# Designing a minibinder for an archaeal HIT domain protein

The target is a HIT domain-containing protein from Archaea.

Target sequence: MVFKKWLRALGKLKYVQGDDRPDVECILCAVKDDDERVKSLKVYQDEICFVSLNLYPYNPGHLMVVPNRHIKSLRKLSKEESIHIFRTIQGLQKLLDKLYSPHGYNIGVNEGKNAGGSIEHLHVHIVPRYGAELGYIDIVGKTRIVVEGLESVLKKINENIDDFLNPDFYTNF

Starting binder: QSPLEKERALRAKAARLARDFLEKNPNLEEAVEYLMEKFGNAEARKISDDAYVLYIKDPKTGDVIVFVLLEHLQ

Predicted structure:
């Protein structure tokens, strides 16, 4: 009974699920501005975008690339923003390749509530996909079990991200 | 106990309990219910009919410390 109530709450921001929600217009703008009223796992920021670990990940290294500008659709990105964000995604894939050797990626956006998007501010998900050999991954019968901690992932990414997202990387695009 | 030590302990417990349950019962919804009872301060999300995620949270802050993906292979 209680379990099914929590399932109905899936897809909402954590702050809505019984805690006081932050008094901010946009959670992702607040993360961009380092507003202490919102929790963030931001690992990189420049003049165009920021990168954060997802607060509710479902695979190790689940990252988001978020334009600093408050826009709601890929259609609203400028040419410069589009190029820079795509280059950032490339750098993050190289980082995640080094750290986790994933077997593939799901990369995309969920625009609108019917596509599963609960936050209107555009954010691009980068979701690494794994076989059985990385982190704690176990296979029992037909079930894959993945167990990962956010602090360990955050530490590993912070220690390595500057090797992949730096001025030389962007200049040599 | 440091944040990384607390996380490691929760990861180890979650991995063990999930394996033990799923060795006997492959039902993902029932596995998630079992794990939620064992951790007390957890939240579950259904990703699809074949995938569920459990978030184990800090009881003081509500922050997610560990996540557990249970997914049927296709």
């Amino acid at each position: 009974m209680v379990f099914k109530k929590w399932l109905r709450a899936l897809g909402k921001l954590k702050y809505v699920q019984g805690d006081d929600r932050p008094d901010v217009e946009c959670i992702l703008c607040a993360v961009k501005d380092d507003d202490e009223r919102v929790k963030s796992l931001k690992v990189y920021q420049d003049e165009i975008c920021f990168v954060s670990l997802n607060l509710y990940p479902y695979n190790p290294g689940h990252l988001m690339v978020v334009p600093n500008r408050h826009i709601k659709s890929l259609r609203k990105l400028s040419k410069e923003e589009s190029i820079h964000i795509f280059r950032t995604i490339q750098g993050l894939q190289k980082l995640l390749d080094k750290l986790y050797s994933p077997h593939g990626y799901n990369i995309g956006v969920n625009e609108g509530k019917n596509a599963g998007g609960s936050i209107e501010h555009l954010h691009v998900h980068i979701v690494p996909r794994y076989g059985a050999e990385l982190g704690y991954i176990d296979i029992v019968g037909k079930t894959r079990i993945v167990v990962e901690g956010l602090e360990s992932v955050l530490k590993k990414i912070n220690e390595n991200i500057d090797d992949f997202l730096n001025p030389d990387f962007y200049t040599n695009f | 106990q440091s944040p990384l030590e607390k996380e490691r302990a929760l990861r180890a417990k979650a991995a063990r309990l999930a394996r033990d349950f799923l060795e006997k019962n492959p039902n993902l919804e029932e596995a998630v219910e079992y794990l939620m009872e064992k951790f007390g301060n957890a939240e579950a999300r259904k990703i699809s009919d074949d995938a569920y995620v459990l978030y184990i949270k800090d009881p003081k802050t509500g922050d997610v410390i560990v996540f557990v993906l249970l997914e049927h292979l296709q």

Every structure and outcome here is a computed prediction, and nothing has been measured.

## Round 1: A15L and V32F

In the binder's first helix, A15 grazes target V147, while V32 in its second helix has no steady contact. Do A15L and V32F improve predicted binding?

Yes, and both enter the working design. L15 packs against target D138, I145 and V147, and F32 brushes target W6. Leucine probably fills space that alanine leaves empty, though neither substitution is tested alone.

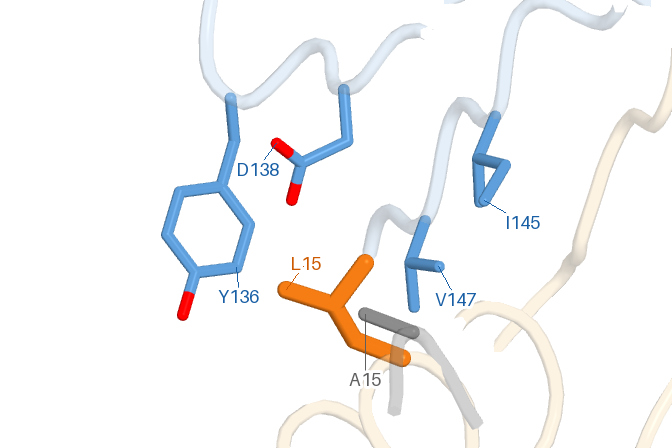
A15L beside target Y136, D138, I145 and V147, with the old side chain gray, the new one orange and target residues blue. Dashes in these pictures mark polar contacts in a single prediction; the text goes by what most predictions agree on, which may be fewer bonds.

## Round 2: E29L and F67L

Binder E29, in the second helix, skims target W6. F67, on the binder's third strand, lies against target P57 through P60, E148 and L150. What is the predicted binding outcome of E29L with F67L?

A large reduction. The binder can no longer be placed reliably. Leucine may cover this patch less well than a broad ring, but E29L could also be responsible.

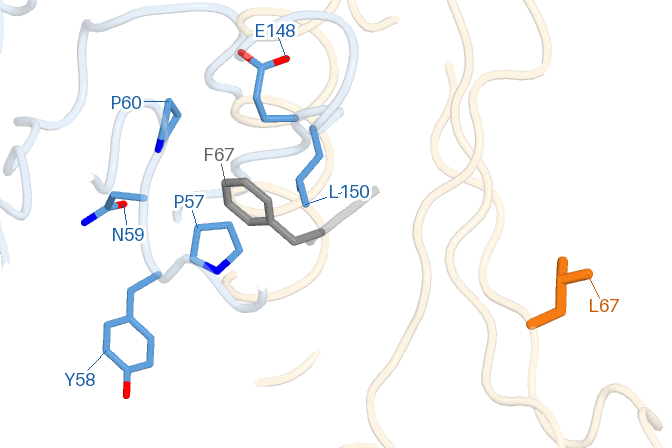
F67L, overlaid on the earlier pose, near target P57 through P60, E148 and L150.

## Round 3: E33A and F67N

Binder E33, in the second helix, has no regular partner, while F67 covers the target's P57 loop. Do E33A and F67N disrupt the modelled association?

Yes, they weaken it. A33 meets target W6. N67 keeps the backbone hydrogen bond to target E148 but loses the ring's packing, suggesting that a small polar amide suits this patch poorly.

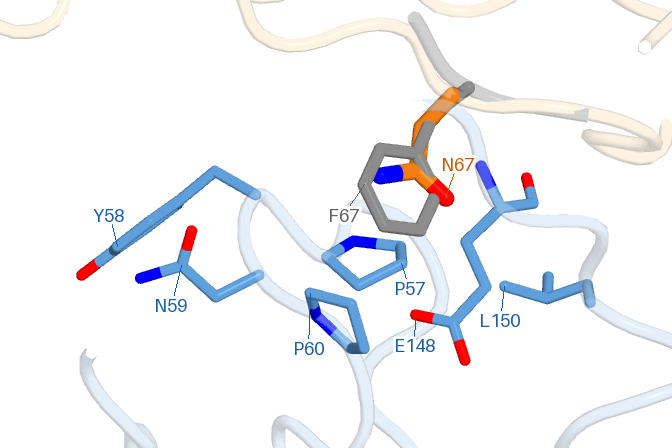
F67N near target P57 through P60, E148 and L150.

## Round 4: L28S and L69M

The binder's second-helix L28 just reaches target T143, and its third-strand L69 meets target V146 through packing and a backbone hydrogen bond. If L28S and L69M were the only differences from the working design, would predicted binding remain the same?

Yes, roughly, and neither is kept. S28 hydrogen-bonds to target T143, and M69 reproduces leucine's contacts. Losses elsewhere, including binder E71's salt bridge to target R129, may offset the gains.

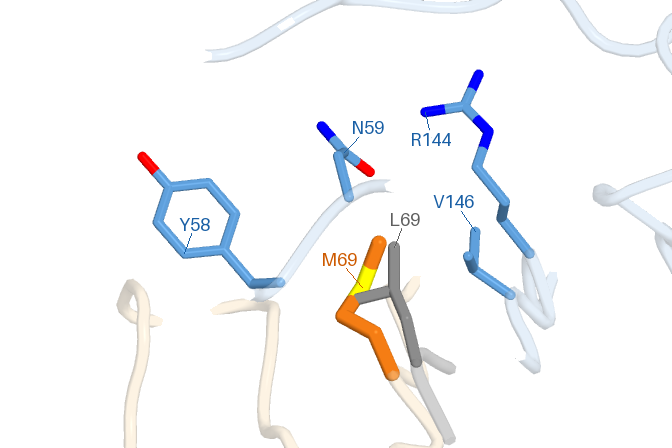
L69M beside target Y58, N59, R144 and V146.

## Round 5: E29M and R45W

Binder E29 grazes target W6, and R45, on the binder's first strand, rests against target Y56. Could E29M and R45W give a tighter predicted hold?

No, a much looser one, with no dependable bound arrangement. A rigid indole may not fit where flexible arginine does, though E29M could share the blame.

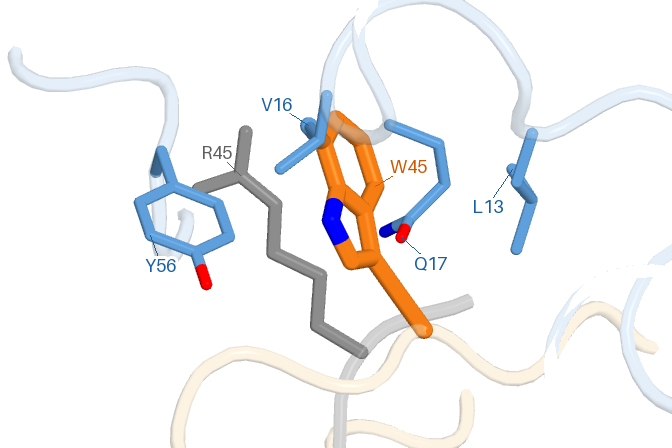
R45W near target L13, V16, Q17 and Y56.

## Round 6: G62N and F67K

Binder loop residue G62 makes no lasting contact, whereas F67 spans the target's P57 loop, E148 and L150. Do G62N and F67K improve predicted binding?

No, they make it far worse. N62 finds no partner. K67 retains the backbone bond and touches target L150 but leaves the loop, probably placing a charge where nonpolar bulk fits better.

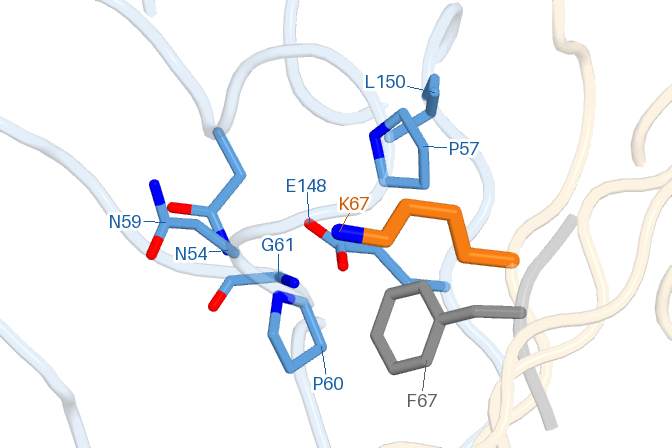
F67K among target P57, N59, P60, E148 and L150.

## Round 7: L22E, E29M and V66E

The binder's first-helix L22 nestles against target V140, T143 and I145. Its E29 brushes target W6, and its third-strand V66 skims target V147 through G149. What is the expected binding outcome of L22E, E29M and V66E?

A large reduction, leaving the binder's placement uncertain. Burying glutamate in L22's mostly hydrophobic site is a plausible cause, but the three effects cannot be separated.

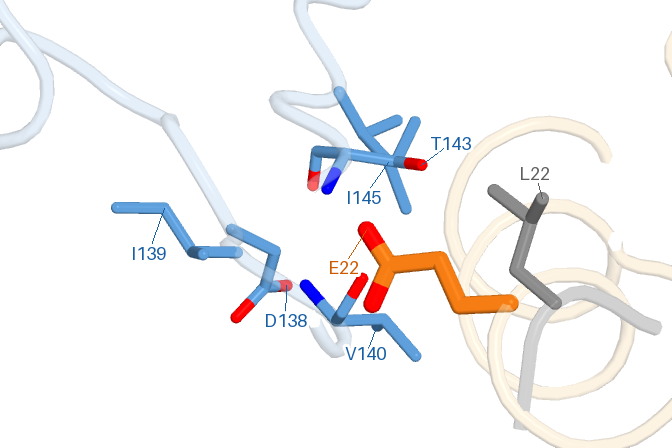
L22E, overlaid on the earlier pose, near target V140, T143 and I145.

## Round 8: L15M and A42Y

Binder L15 sits against target D138, I145 and V147, and binder loop residue A42 grazes target K14. Do L15M and A42Y disrupt the predicted association?

Yes, association suffers. M15 keeps the same partners, and Y42 lightly touches target L13. These contacts do not explain the decline.

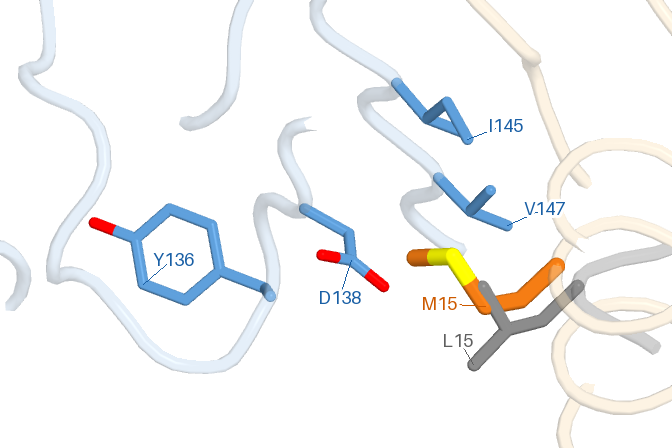
L15M beside target Y136, D138, I145 and V147.

## Round 9: I65V, F67N and H72K

Along the binder's third strand, I65 pairs its backbone with target L150, F67 covers the target's P57 loop, and H72 meets target K142 and T143. With only I65V, F67N and H72K, would predicted binding remain the same?

No, it would fall sharply. V65 preserves the pairing, N67 hydrogen-bonds to the backbone of target P57, and K72 only grazes histidine's former partners. The new bond apparently cannot replace the lost packing.

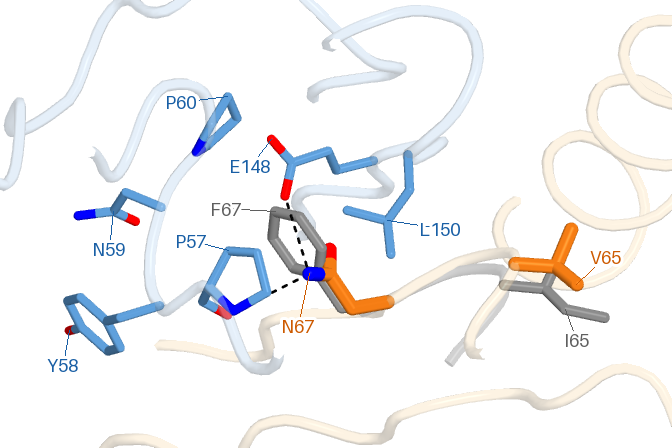
F67N and I65V near target P57 through P60, E148 and L150.

## Round 10: F67A and L73F

Binder F67 lies against the target's P57 loop, and L73, in the binder's tail, against target I139, K142 and R144. Could F67A and L73F tighten the modelled hold?

No, they loosen it. F73 adds contact with target T143, while A67 keeps only its backbone bond. Losing the ring at 67 probably outweighs any gain at the tail.

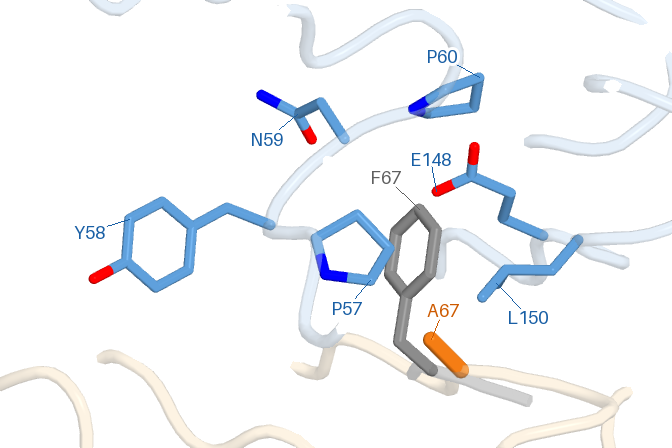
F67A near target P57 through P60, E148 and L150.

## Round 11: R45E and L69F

Binder R45 leans on target Y56, and binder L69 on target V146. Do R45E and L69F improve predicted binding?

Yes, and both join the working design. F69 keeps its contacts with target V146 and reaches target P57 through P60, while E45 only brushes target A9, Y56 and Y58. A second ring against that loop is the likelier source of the gain.

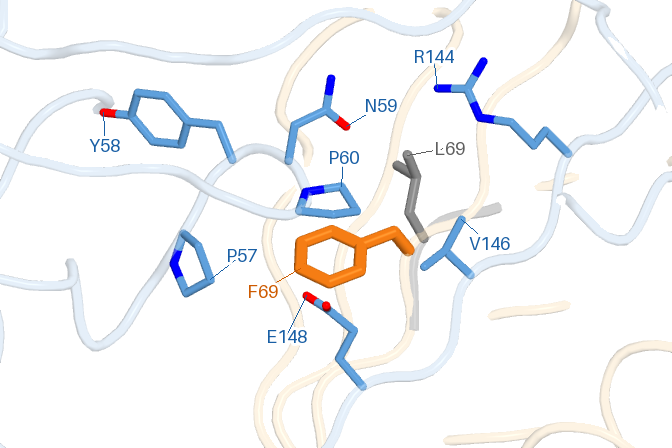
L69F beside target P57 through P60, R144, V146 and E148.

## Round 12: R11M, E45R and H72W

The binder's first-helix R11 lies along target V147 through G149, now without its salt bridge to E148. Binder E45 makes only glancing contacts, and H72 meets target K142 and T143. What is the predicted binding outcome of R11M, E45R and H72W?

An improvement, and all three are kept. M11 covers the same stretch, perhaps more comfortably without a charge, and W72 rests on target K142. The restored R45 hydrogen-bonds to the backbone of target Y56 and packs against target Y58. Any of these could contribute.

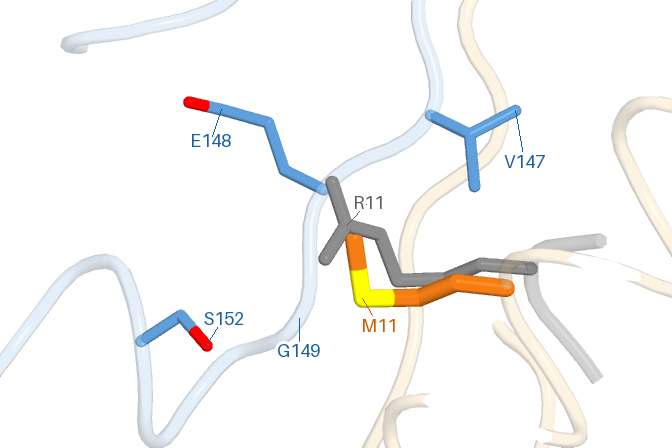
R11M near target V147, E148, G149 and S152.

## Round 13: A18L and E43A

The binder's first-helix A18 touches target I145. Its first-strand E43 contacts target K14 and Y56, hydrogen-bonding to the latter. Do A18L and E43A disrupt the modelled association?

Yes, severely, and no trustworthy pose emerges. Leucine may crowd a tight site, or the loss of glutamate's hydrogen bond may matter.

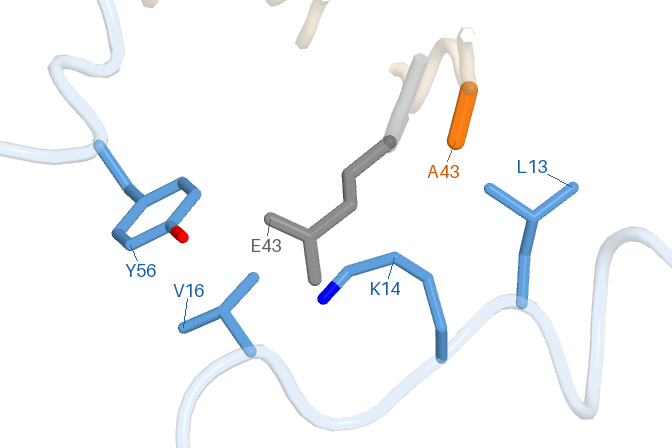
E43A, overlaid on the earlier pose, near target L13, K14, V16 and Y56.

## Round 14: F67N and E71Q

Binder F67 now touches target P57, E148 and L150, and E71, further along the binder strand, forms a salt bridge with target R144. If F67N and E71Q were the only differences, would predicted binding remain the same?

No, it would drop steeply. Both backbone bonds survive, but N67 packs only against target P57, and Q71 trades the salt bridge for a hydrogen bond. Reduced packing and lost charge pairing may both count.

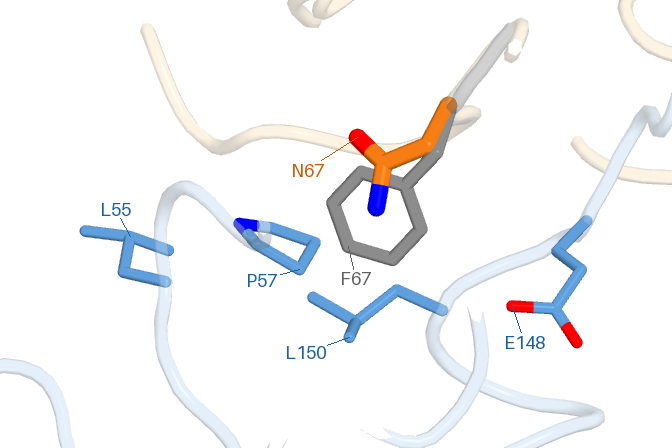
F67N beside target L55, P57, E148 and L150.

## Round 15: A44W and V66N

The binder's first-strand A44 sits against target L13, and its V66 skims target V147 through G149. Could A44W and V66N give a tighter predicted hold?

No, a looser one. W44 has no stable target contact, while N66 hydrogen-bonds to the backbone of target E148. Tryptophan may be too bulky here, and asparagine generally supports a strand less well than valine.

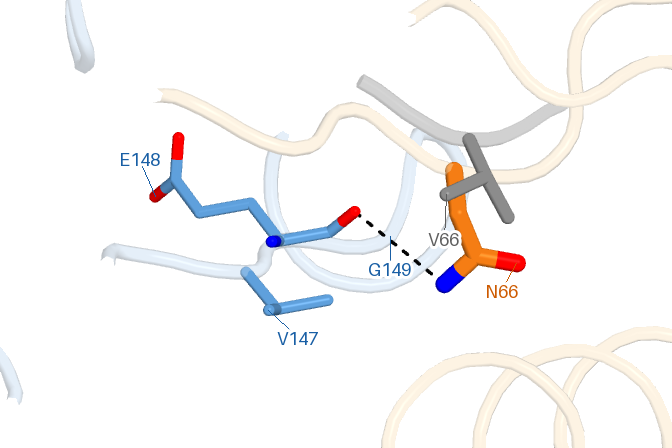
V66N near target V147, E148 and G149.

## What this target wants from a binder

The best design comes from round 12 and is predicted to bind far better than the start, with a confidently modelled interface. It carries R11M, A15L, V32F, L69F and H72W.

Final binder: QSPLEKERALMAKALRLARDFLEKNPNLEEAFEYLMEKFGNAEARKISDDAYVLYIKDPKTGDVIVFVFLEWLQ

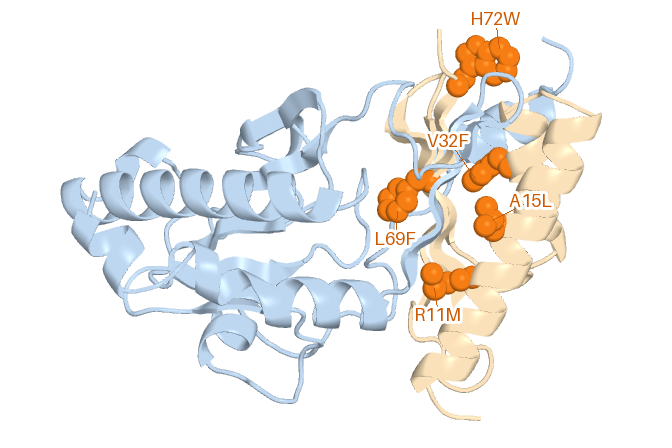
The final complex, with the target pale blue, the binder pale orange and side chains that differ from the start as orange spheres.

The predictions favor a binder strand and tail whose backbone, at positions 65, 67, 69, 71 and 73, pairs with target L150, E148, V146, R144 and K142. Along it, they favor aromatic rings at 67 and 69 facing the target's P57 loop, and an acid at 71 beside target R144.

On the binder's first helix, the preferred pattern is nonpolar M11, L15 and L22, with a small A18, covering target V140, I145 and V147. Binder E43 and R45 add hydrogen bonds to target Y56.

Above all, the predictions argue against replacing binder F67: every variant lacking it fares worse, even when its backbone bond survives. They also disfavor variants with acids at binder positions 22 and 66, bulky aromatics at 42, 44 or 45, or nonpolar residues at 29. Because these substitutions always come with others, each individual preference remains an inference.